Nanobody variants against a Bacteroidia polymerase nucleotidyl transferase domain-containing protein

The starting design is a 122-residue nanobody (VHH) with no well-defined position on its target, so none of its contacts can be assigned reliably. The target is a polymerase nucleotidyl transferase domain-containing protein from Bacteroidia, and the sequence used may be a single domain of it. All structures and binding changes here are computed predictions, not laboratory observations.

Target sequence: MLKKEDYIRQLTACKQQLMQKFGLRSIRLFGSVARGDNHEGSDLDVCVETETPNPFLLMDLKEELENMFKHSVDIVRYRERMNPYLRQQIEKEGIYV

Starting design: EVQLVESGGGLVQPGGSLTLSCAASGFSVGPNSMAWYRQAPGKKRELVAGITEGPDTFYMDSVKGRFTISRDNAKNSVYLQMNSLRAEDTAVYYCAAALRDPRGPLRQKVYWGQGTLVTVSS

Backbone model:
């Protein structure tokens, strides 16, 4: 089972490639992994800022990360007008990669 | 019911051209993001070209200058003009639409067509 430090290490190793390939301005972890209370079966919750809103690139990124980590990944694009509870959660507990 | 129906695939020689069409029903193509993907045998499906509501277009590097995506809102259709075809362009081409997922406004669901085969034989 991977912990927060493992995810950060692996994402950091390919960060530049991911950001360029998928047009990302930032990558943050949030949710149970970011809090350090994830368990076997937990999703990896990832929040990204993008250069352009391209939903197909986000779907491709999700698939690439699921292949990398071998479990479910949920990707959310950061927006000022997103769900305020989710935005607050990301801003409070989000860990930039 | 959301449906995407591709057509226009076939056998073509290298250097030739094809136009793929994608007729959409159950939603309007204009306010939504549309894309073409392709999948060659034994390879992962890859994004080829897309068009946003804006409308911005984007292309994978290997097809830039050769392929053009376009949209006709009156016919509710999306097209992929493919010129200067190469053997490596051989694949099943899929039309895709990104629509808002009914489970929530923060989610999108991608709908797929059945695909149309393009074969570029040397």
């Amino acid at each position: 089972m991977l912990k927060k430090e493992d995810y950060i290490r692996q994402l950091t190793a390919c960060k530049q490639q991911l950001m360029q390939k998928f047009g990302l301005r930032s990558i943050r972890l949030f949710g149970s992994v970011a809090r350090g209370d994830n368990h076997e079966g937990s999703d990896l919750d990832v929040c990204v800022e993008t250069e352009t809103p391209n939903p197909f690139l986000l779907m491709d990124l999700k698939e690439e990360l699921e292949n990398m980590f071998k479990h479910s990944v949920d990707i959310v694009r950061y927006r000022e007008r997103m769900n305020p509870y989710l935005r607050q959660q990301i801003e409070k507990e989000g860990i930039y990669v | 019911e959301v449906q995407l129906v591709e057509s226009g695939g076939g056998l073509v020689q290298p250097g030739g051209s094809l136009t793929l069409s994608c007729a959409a029903s159950g939603f309007s193509v204009g306010p939504n993001s549309m894309a073409w993907y392709r999948q060659a045998p034994g390879k992962k499906r890859e994004l080829v070209a897309g068009i946003t509501e804006g409308p911005d277009t984007f292309y994978m590097d290997s097809v830039k200058g050769r392929f053009t995506i376009s949209r006709d809102n009156a016919k509710n259709s999306v097209y992929l003009q493919m010129n200067s075809l190469r053997a490596e362009d051989t694949a099943v081409y899929y039309c895709a639409a990104a629509l808002r997922d009914p489970r929530g406004p923060l989610r999108q669901k991608v709908y797929w067509g059945q695909g149309t085969l393009v074969t570029v034989s040397s």

Residues are numbered sequentially along each chain, not by an antibody scheme. Every mutation is in the binder, and each candidate is built on and compared with the running best, which at first is the starting design.

Candidate 1. A35V, in CDR1, is predicted to weaken binding and is dropped. Valine replaces the alanine methyl with a branched side chain that needs more room. Crowding is a possible cause, but neither design is placed reliably enough to show it.

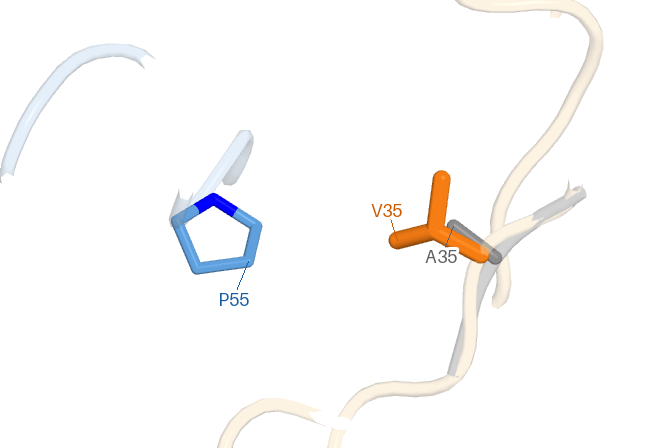
A35V near target Pro55, with the old binder laid onto the new pose; in close-ups the old side chain is gray, the new one orange and target residues blue. In every panel, a dashed line is a polar contact in that particular model; a bond that most other predictions lack is treated as absent in the text.

Candidate 2. Q108L, in CDR3, leaves predicted binding about the same. Trading a polar amide for a hydrophobic side chain of similar size does not settle the binder on the target, and Gln108 stays.

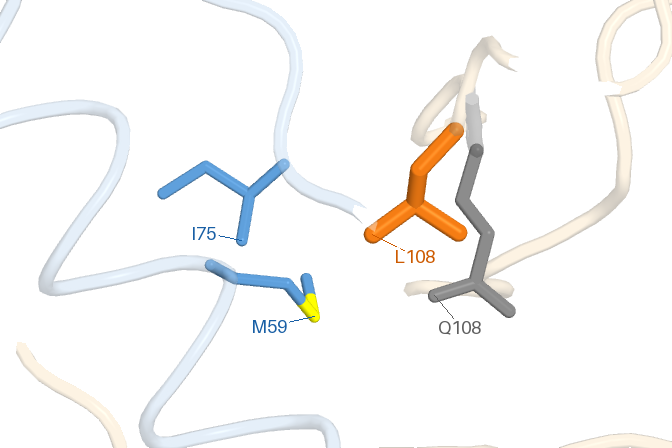
Q108L with target Met59 and Ile75, the old binder overlaid on the new pose.

Candidate 3. A35G is predicted to be harmless but brings no gain, so it is not kept. The binder's placement remains uncertain. Set beside valine, the result suggests that position 35 tolerates losing volume more readily than gaining it.

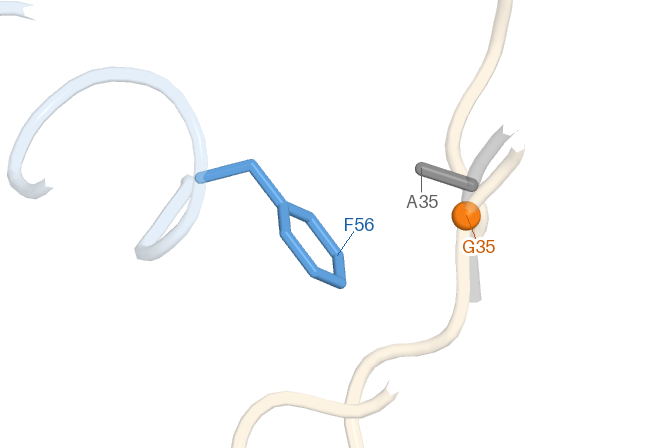
A35G with target Phe56.

Candidate 4. V110W, in CDR3, comes out level in the prediction. Tryptophan offers much more nonpolar surface than valine, yet no clear binding mode emerges to make use of it. Val110 is retained.

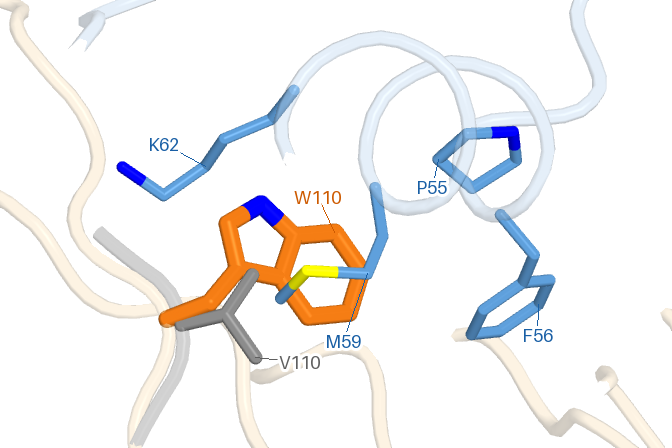
V110W with target Pro55, Phe56, Met59 and Lys62, the old binder laid onto the new pose.

Candidate 5. Q108V is neither favored nor disfavored by the calculation and is set aside. Like leucine, the shorter valine leaves the pose unresolved, so hydrophobicity at position 108 does not seem enough to anchor this design.

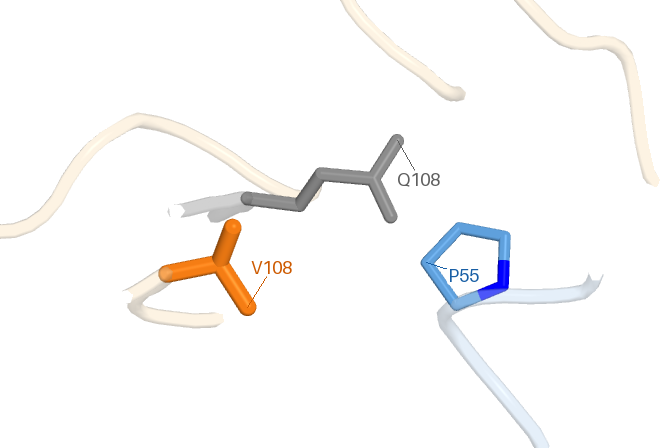
Q108V with target Pro55.

Candidate 6. With A35M, the nanobody is predicted to bind worse, and Ala35 stays. There are no dependable contacts to interpret. However, methionine is flexible and unbranched, so its sharing valine's outcome points to size more than shape as the likely problem.

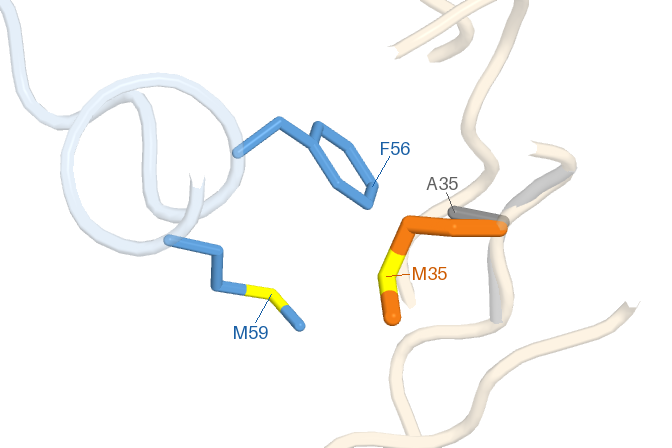
A35M with target Phe56 and Met59, the old binder overlaid on the new pose.

Candidate 7. V110Q makes little difference to predicted binding and is not carried forward. A polar side chain fares much as tryptophan does here. With the pose still undefined, these ties say little about what position 110 would need in a formed interface.

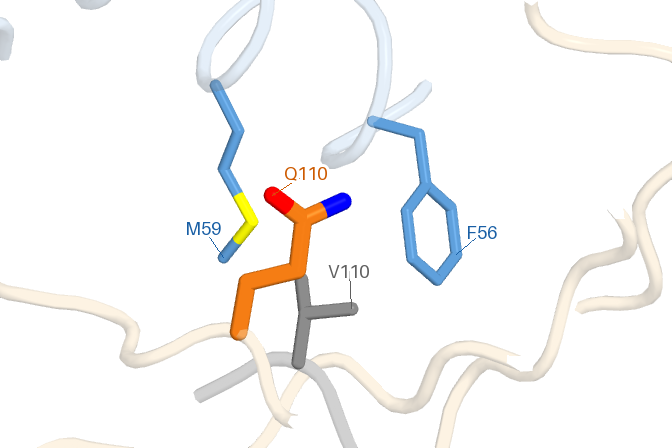
V110Q with target Phe56 and Met59.

Candidate 8. A97I, near the start of CDR3, is predicted to be neutral. The extra hydrophobic bulk is tolerated but gives the binder no definite seat on the target. The starting design remains the running best.

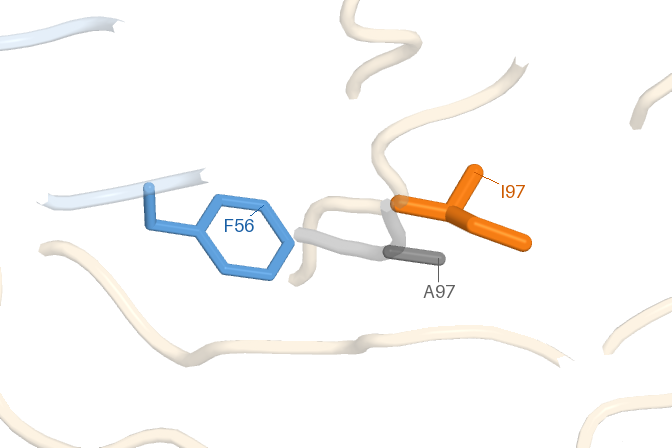
A97I with target Phe56.

Candidate 9. G54P, in CDR2, is predicted to strengthen binding and becomes the running best. The binder now takes a defined pose, in which its Pro54 just grazes Pro53 in a target loop. So light a contact is unlikely to explain the gain alone. Glycine allows many backbone conformations and proline very few, so the mutation may hold CDR2 in a shape that suits the target. In this pose, binder Ala35 rests against target Phe56, and binder Val110 against target Met59.

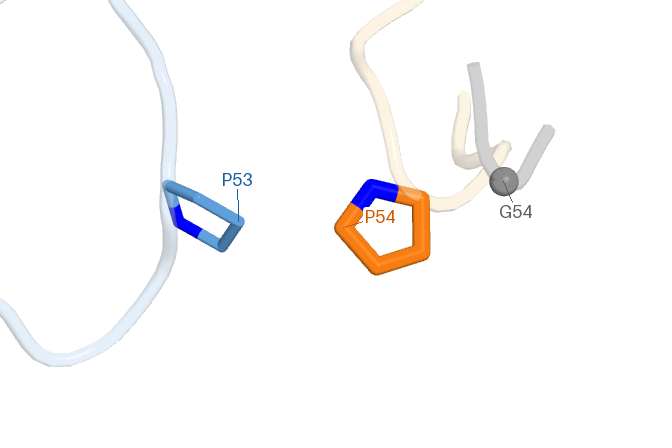
G54P with target Pro53, the old binder laid onto the new pose.

Candidate 10. R107G, in CDR3, comes out about even with the running best in the prediction. Binder Arg107 forms a salt bridge with target Asp74, whereas glycine makes no lasting contact, and the pose shifts. Binder Leu47 and Phe58 gain packing against target Leu57, and binder Leu106 against target Leu58. In exchange, binder Tyr37 loses its hydrogen bond to the backbone of target Phe56, and both Tyr37 and binder Trp112 come away from target Met59. The gains and losses appear to cancel, and the mutation is not adopted.

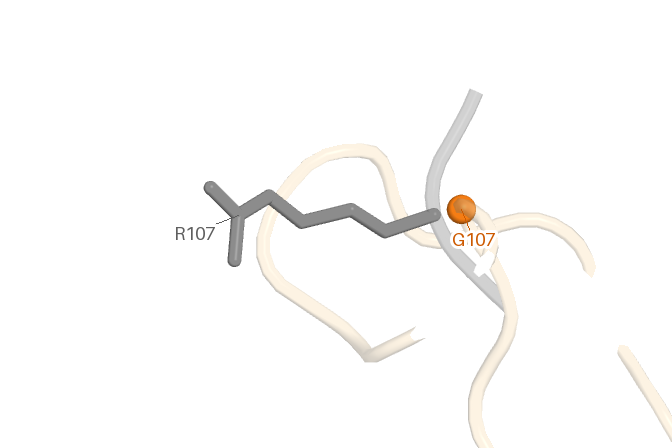
R107G with the old binder overlaid on the new pose and no target residue near enough to draw.

Candidate 11. V110A is predicted to be harmful and is discarded. Binder Val110 lies against Met59 on a target helix, and with alanine the whole pose becomes uncertain. A single methyl group probably cannot reach far enough to maintain this hydrophobic contact. The tryptophan and glutamine tolerated earlier are both larger than valine, and they enter a design with no established pose to lose.

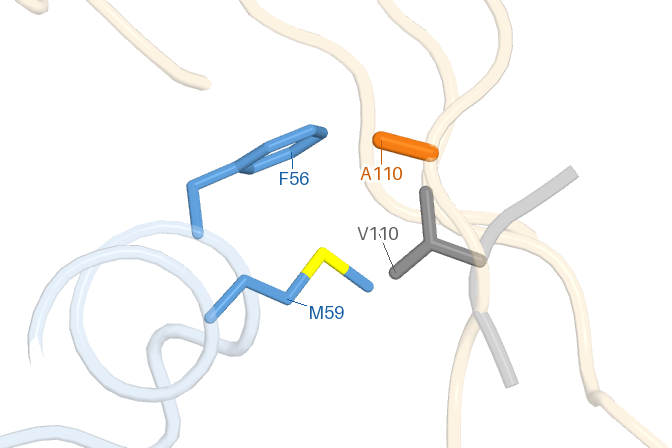
V110A with target Phe56 and Met59.

Candidate 12. F58Y, in CDR2, is disfavored by the calculation, so Phe58 stays. This binder ring only brushes target Asn54, yet adding a hydroxyl leaves the nanobody without a reliable placement. That faint contact does not explain the result, though burying a hydroxyl without a hydrogen-bond partner is one possible cost.

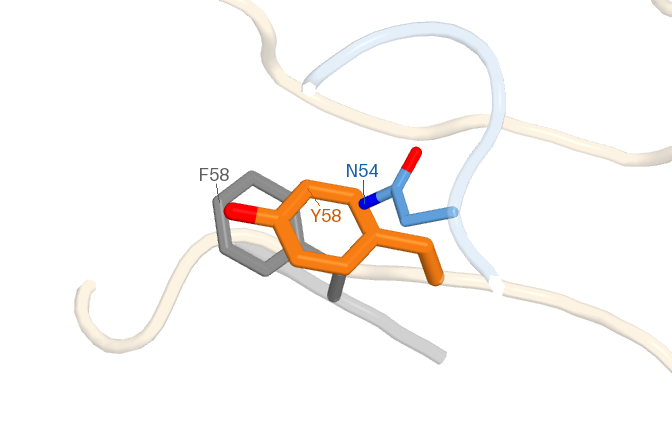
F58Y with target Asn54.

Candidate 13. A35I is predicted to weaken binding greatly and is rejected. Binder Ala35 sits against the ring of target Phe56, and the defined pose disappears with isoleucine. Valine, methionine and isoleucine all do worse here, while glycine is neutral. The consistent reading is that a small residue at position 35 leaves space for the target's ring and a larger one takes that space away.

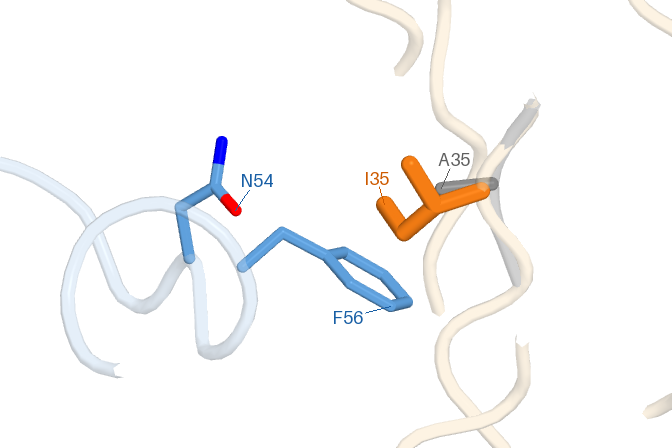
A35I with target Asn54 and Phe56, the variant laid onto the earlier design's pose.

Candidate 14. R103E, in CDR3, comes out ahead in the prediction and joins G54P in the running best. Neither arginine nor glutamate holds a persistent contact with the target, so direct interactions do not account for the gain. The charge reversal may alter the preferred shape of a loop that also carries Arg100, Arg107 and Lys109, or it may act through longer-range electrostatics.

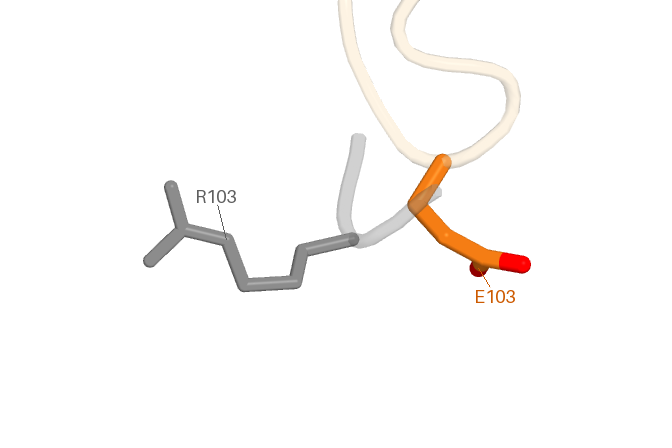
R103E with the old binder laid onto the new pose and no target residue close enough to show.

Candidate 15. A98L, in CDR3, falls far behind in the prediction and is not kept. Binder Ala98 nestles against target Pro55 and Phe56, while the leucine variant has no clear binding mode. As at position 35, alanine seems to fill the available space already, and a larger hydrophobic group probably pushes the target helix away.

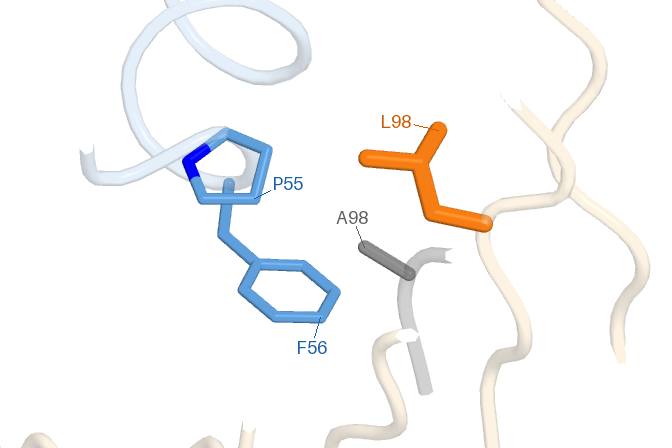
A98L with target Pro55 and Phe56.

Candidate 16. The CDR2 mutation T52W is predicted to be very harmful, so Thr52 remains. This compact binder residue fits against Asn54, in the target loop just before the helix. With tryptophan the binder no longer settles in place, plausibly because the broad indole ring cannot be accommodated so close to that loop.

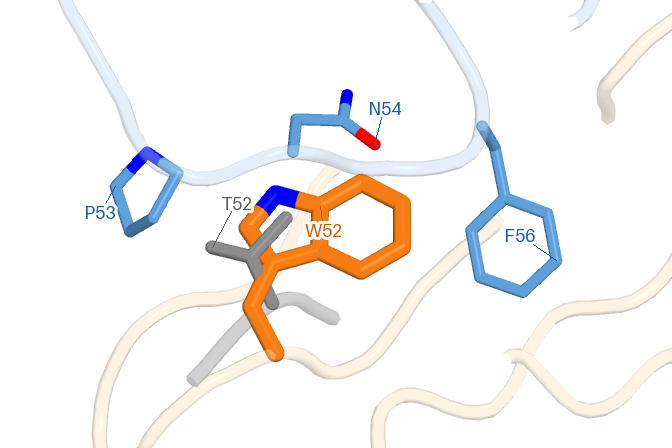
T52W with target Pro53, Asn54 and Phe56.

Candidate 17. R107G, now in the design carrying R103E, is predicted to bind far better and becomes the running best. Binder Arg107 gives up its packing and salt bridge with target Asp74, and Gly107 only skims target Arg77 and Arg79. The main new contacts come from the neighboring backbone: binder Pro102 and Gly104 hydrogen-bond to target Arg79, and binder Pro105 makes a backbone-to-backbone hydrogen bond with Arg77 on a target strand. These apparently outweigh further losses, namely binder Ser33 against target Pro55, and binder Tyr37's packing with target Met59 and hydrogen bond to target Asp60. Glycine's small size and flexibility may let CDR3 lie closely along the strand. The same mutation is neutral in candidate 10, which differs only in having Arg103, so its predicted benefit depends on the change at position 103.

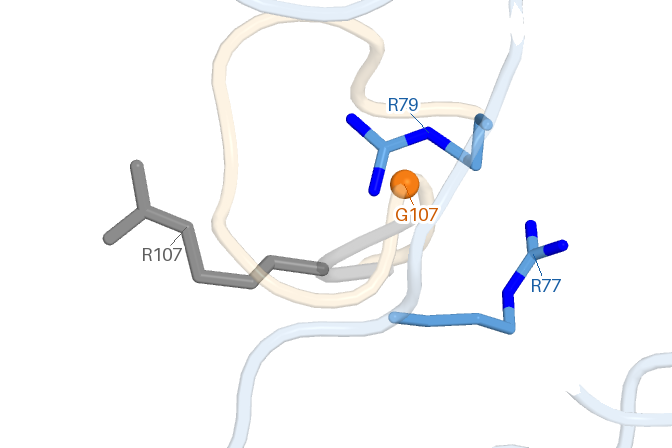
R107G with target Arg77 and Arg79, the old binder overlaid on the new pose.

Candidate 18. A96L, at the base of CDR3, is strongly disfavored by the calculation and is dropped. Binder Ala96 hardly reaches target Phe56, whereas leucine presses against it. Binder Tyr37 also regains target Met59 and both packs with and hydrogen-bonds to target Asp60. These added contacts do not explain the loss. Leucine may crowd the space around target Phe56, and in any case more contact need not mean better predicted binding.

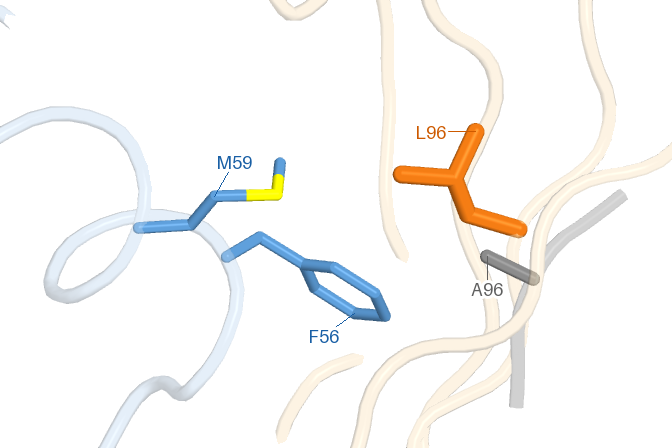
A96L with target Phe56 and Met59.

Candidate 19. P105E, in CDR3, is predicted to weaken binding sharply, leaving the running best unchanged. Binder Pro105 rests on target Val76, and its backbone hydrogen-bonds to target Arg77 and Arg79. Glutamate loses these contacts and brings a negative charge close to target Asp74. The backbone hydrogen bonds from binder Pro102 and Gly104 to target Arg79 vanish too, as does that from binder Leu106 to target Arg77. Charge repulsion and the loss of proline's rigidity probably combine to pull the loop off the strand.

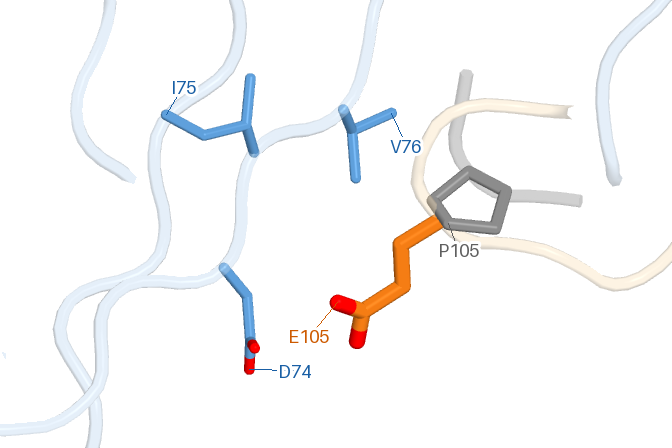
P105E with target Asp74, Ile75 and Val76.

The best design overall is candidate 17, which carries G54P, R103E and R107G. It is predicted to bind far better than the starting design, and its interface is modelled with confidence.

Final design: EVQLVESGGGLVQPGGSLTLSCAASGFSVGPNSMAWYRQAPGKKRELVAGITEPPDTFYMDSVKGRFTISRDNAKNSVYLQMNSLRAEDTAVYYCAAALRDPEGPLGQKVYWGQGTLVTVSS

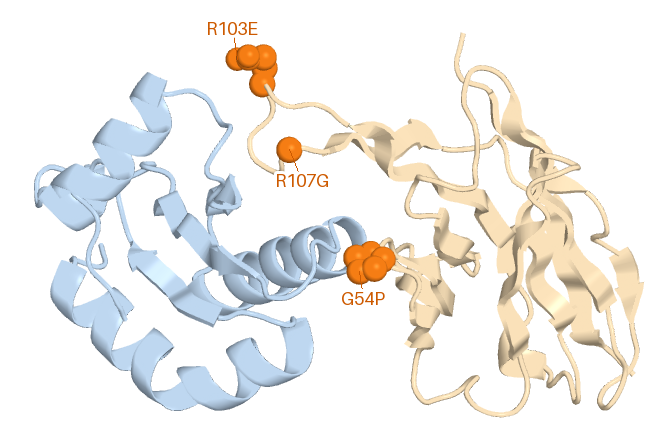
The whole final complex, with the target pale blue, the binder pale orange and the side chains that differ from the start as orange spheres.

The predictions favor a binder that leaves room for target Phe56 and surrounds it with nonpolar surface. Binder Ala35, Tyr37, Leu47, Phe58, Ala98 and Val110 all meet this residue. Positions 35, 96 and 98 do best kept small, since every enlargement tried there is disfavored. Position 110 appears to need more reach than alanine offers, and valine there joins binder Trp112 in covering target Met59. Beside target Asn54, the calculation prefers a compact threonine at binder position 52 and phenylalanine over tyrosine at 58. Binder Gln108 lies against target Pro55, though its replacements are tested only before a pose is established.

The other favored feature is a CDR3 backbone that hydrogen-bonds to target Arg77 and Arg79, with binder Pro105 on target Val76 and binder Leu106 against target Leu58 and Ile75. This arrangement is best served by proline at 105 and by glycine at 107 together with glutamate at 103, while CDR2 benefits from proline at 54. The residues introduced at 54, 103 and 107 make little or no direct contact, which suggests that they work mainly through loop shape. The predictions argue against added bulk around target Asn54, Pro55 and Phe56, against trimming the contact with target Met59, and against replacing binder Pro105 with an acidic residue next to target Asp74.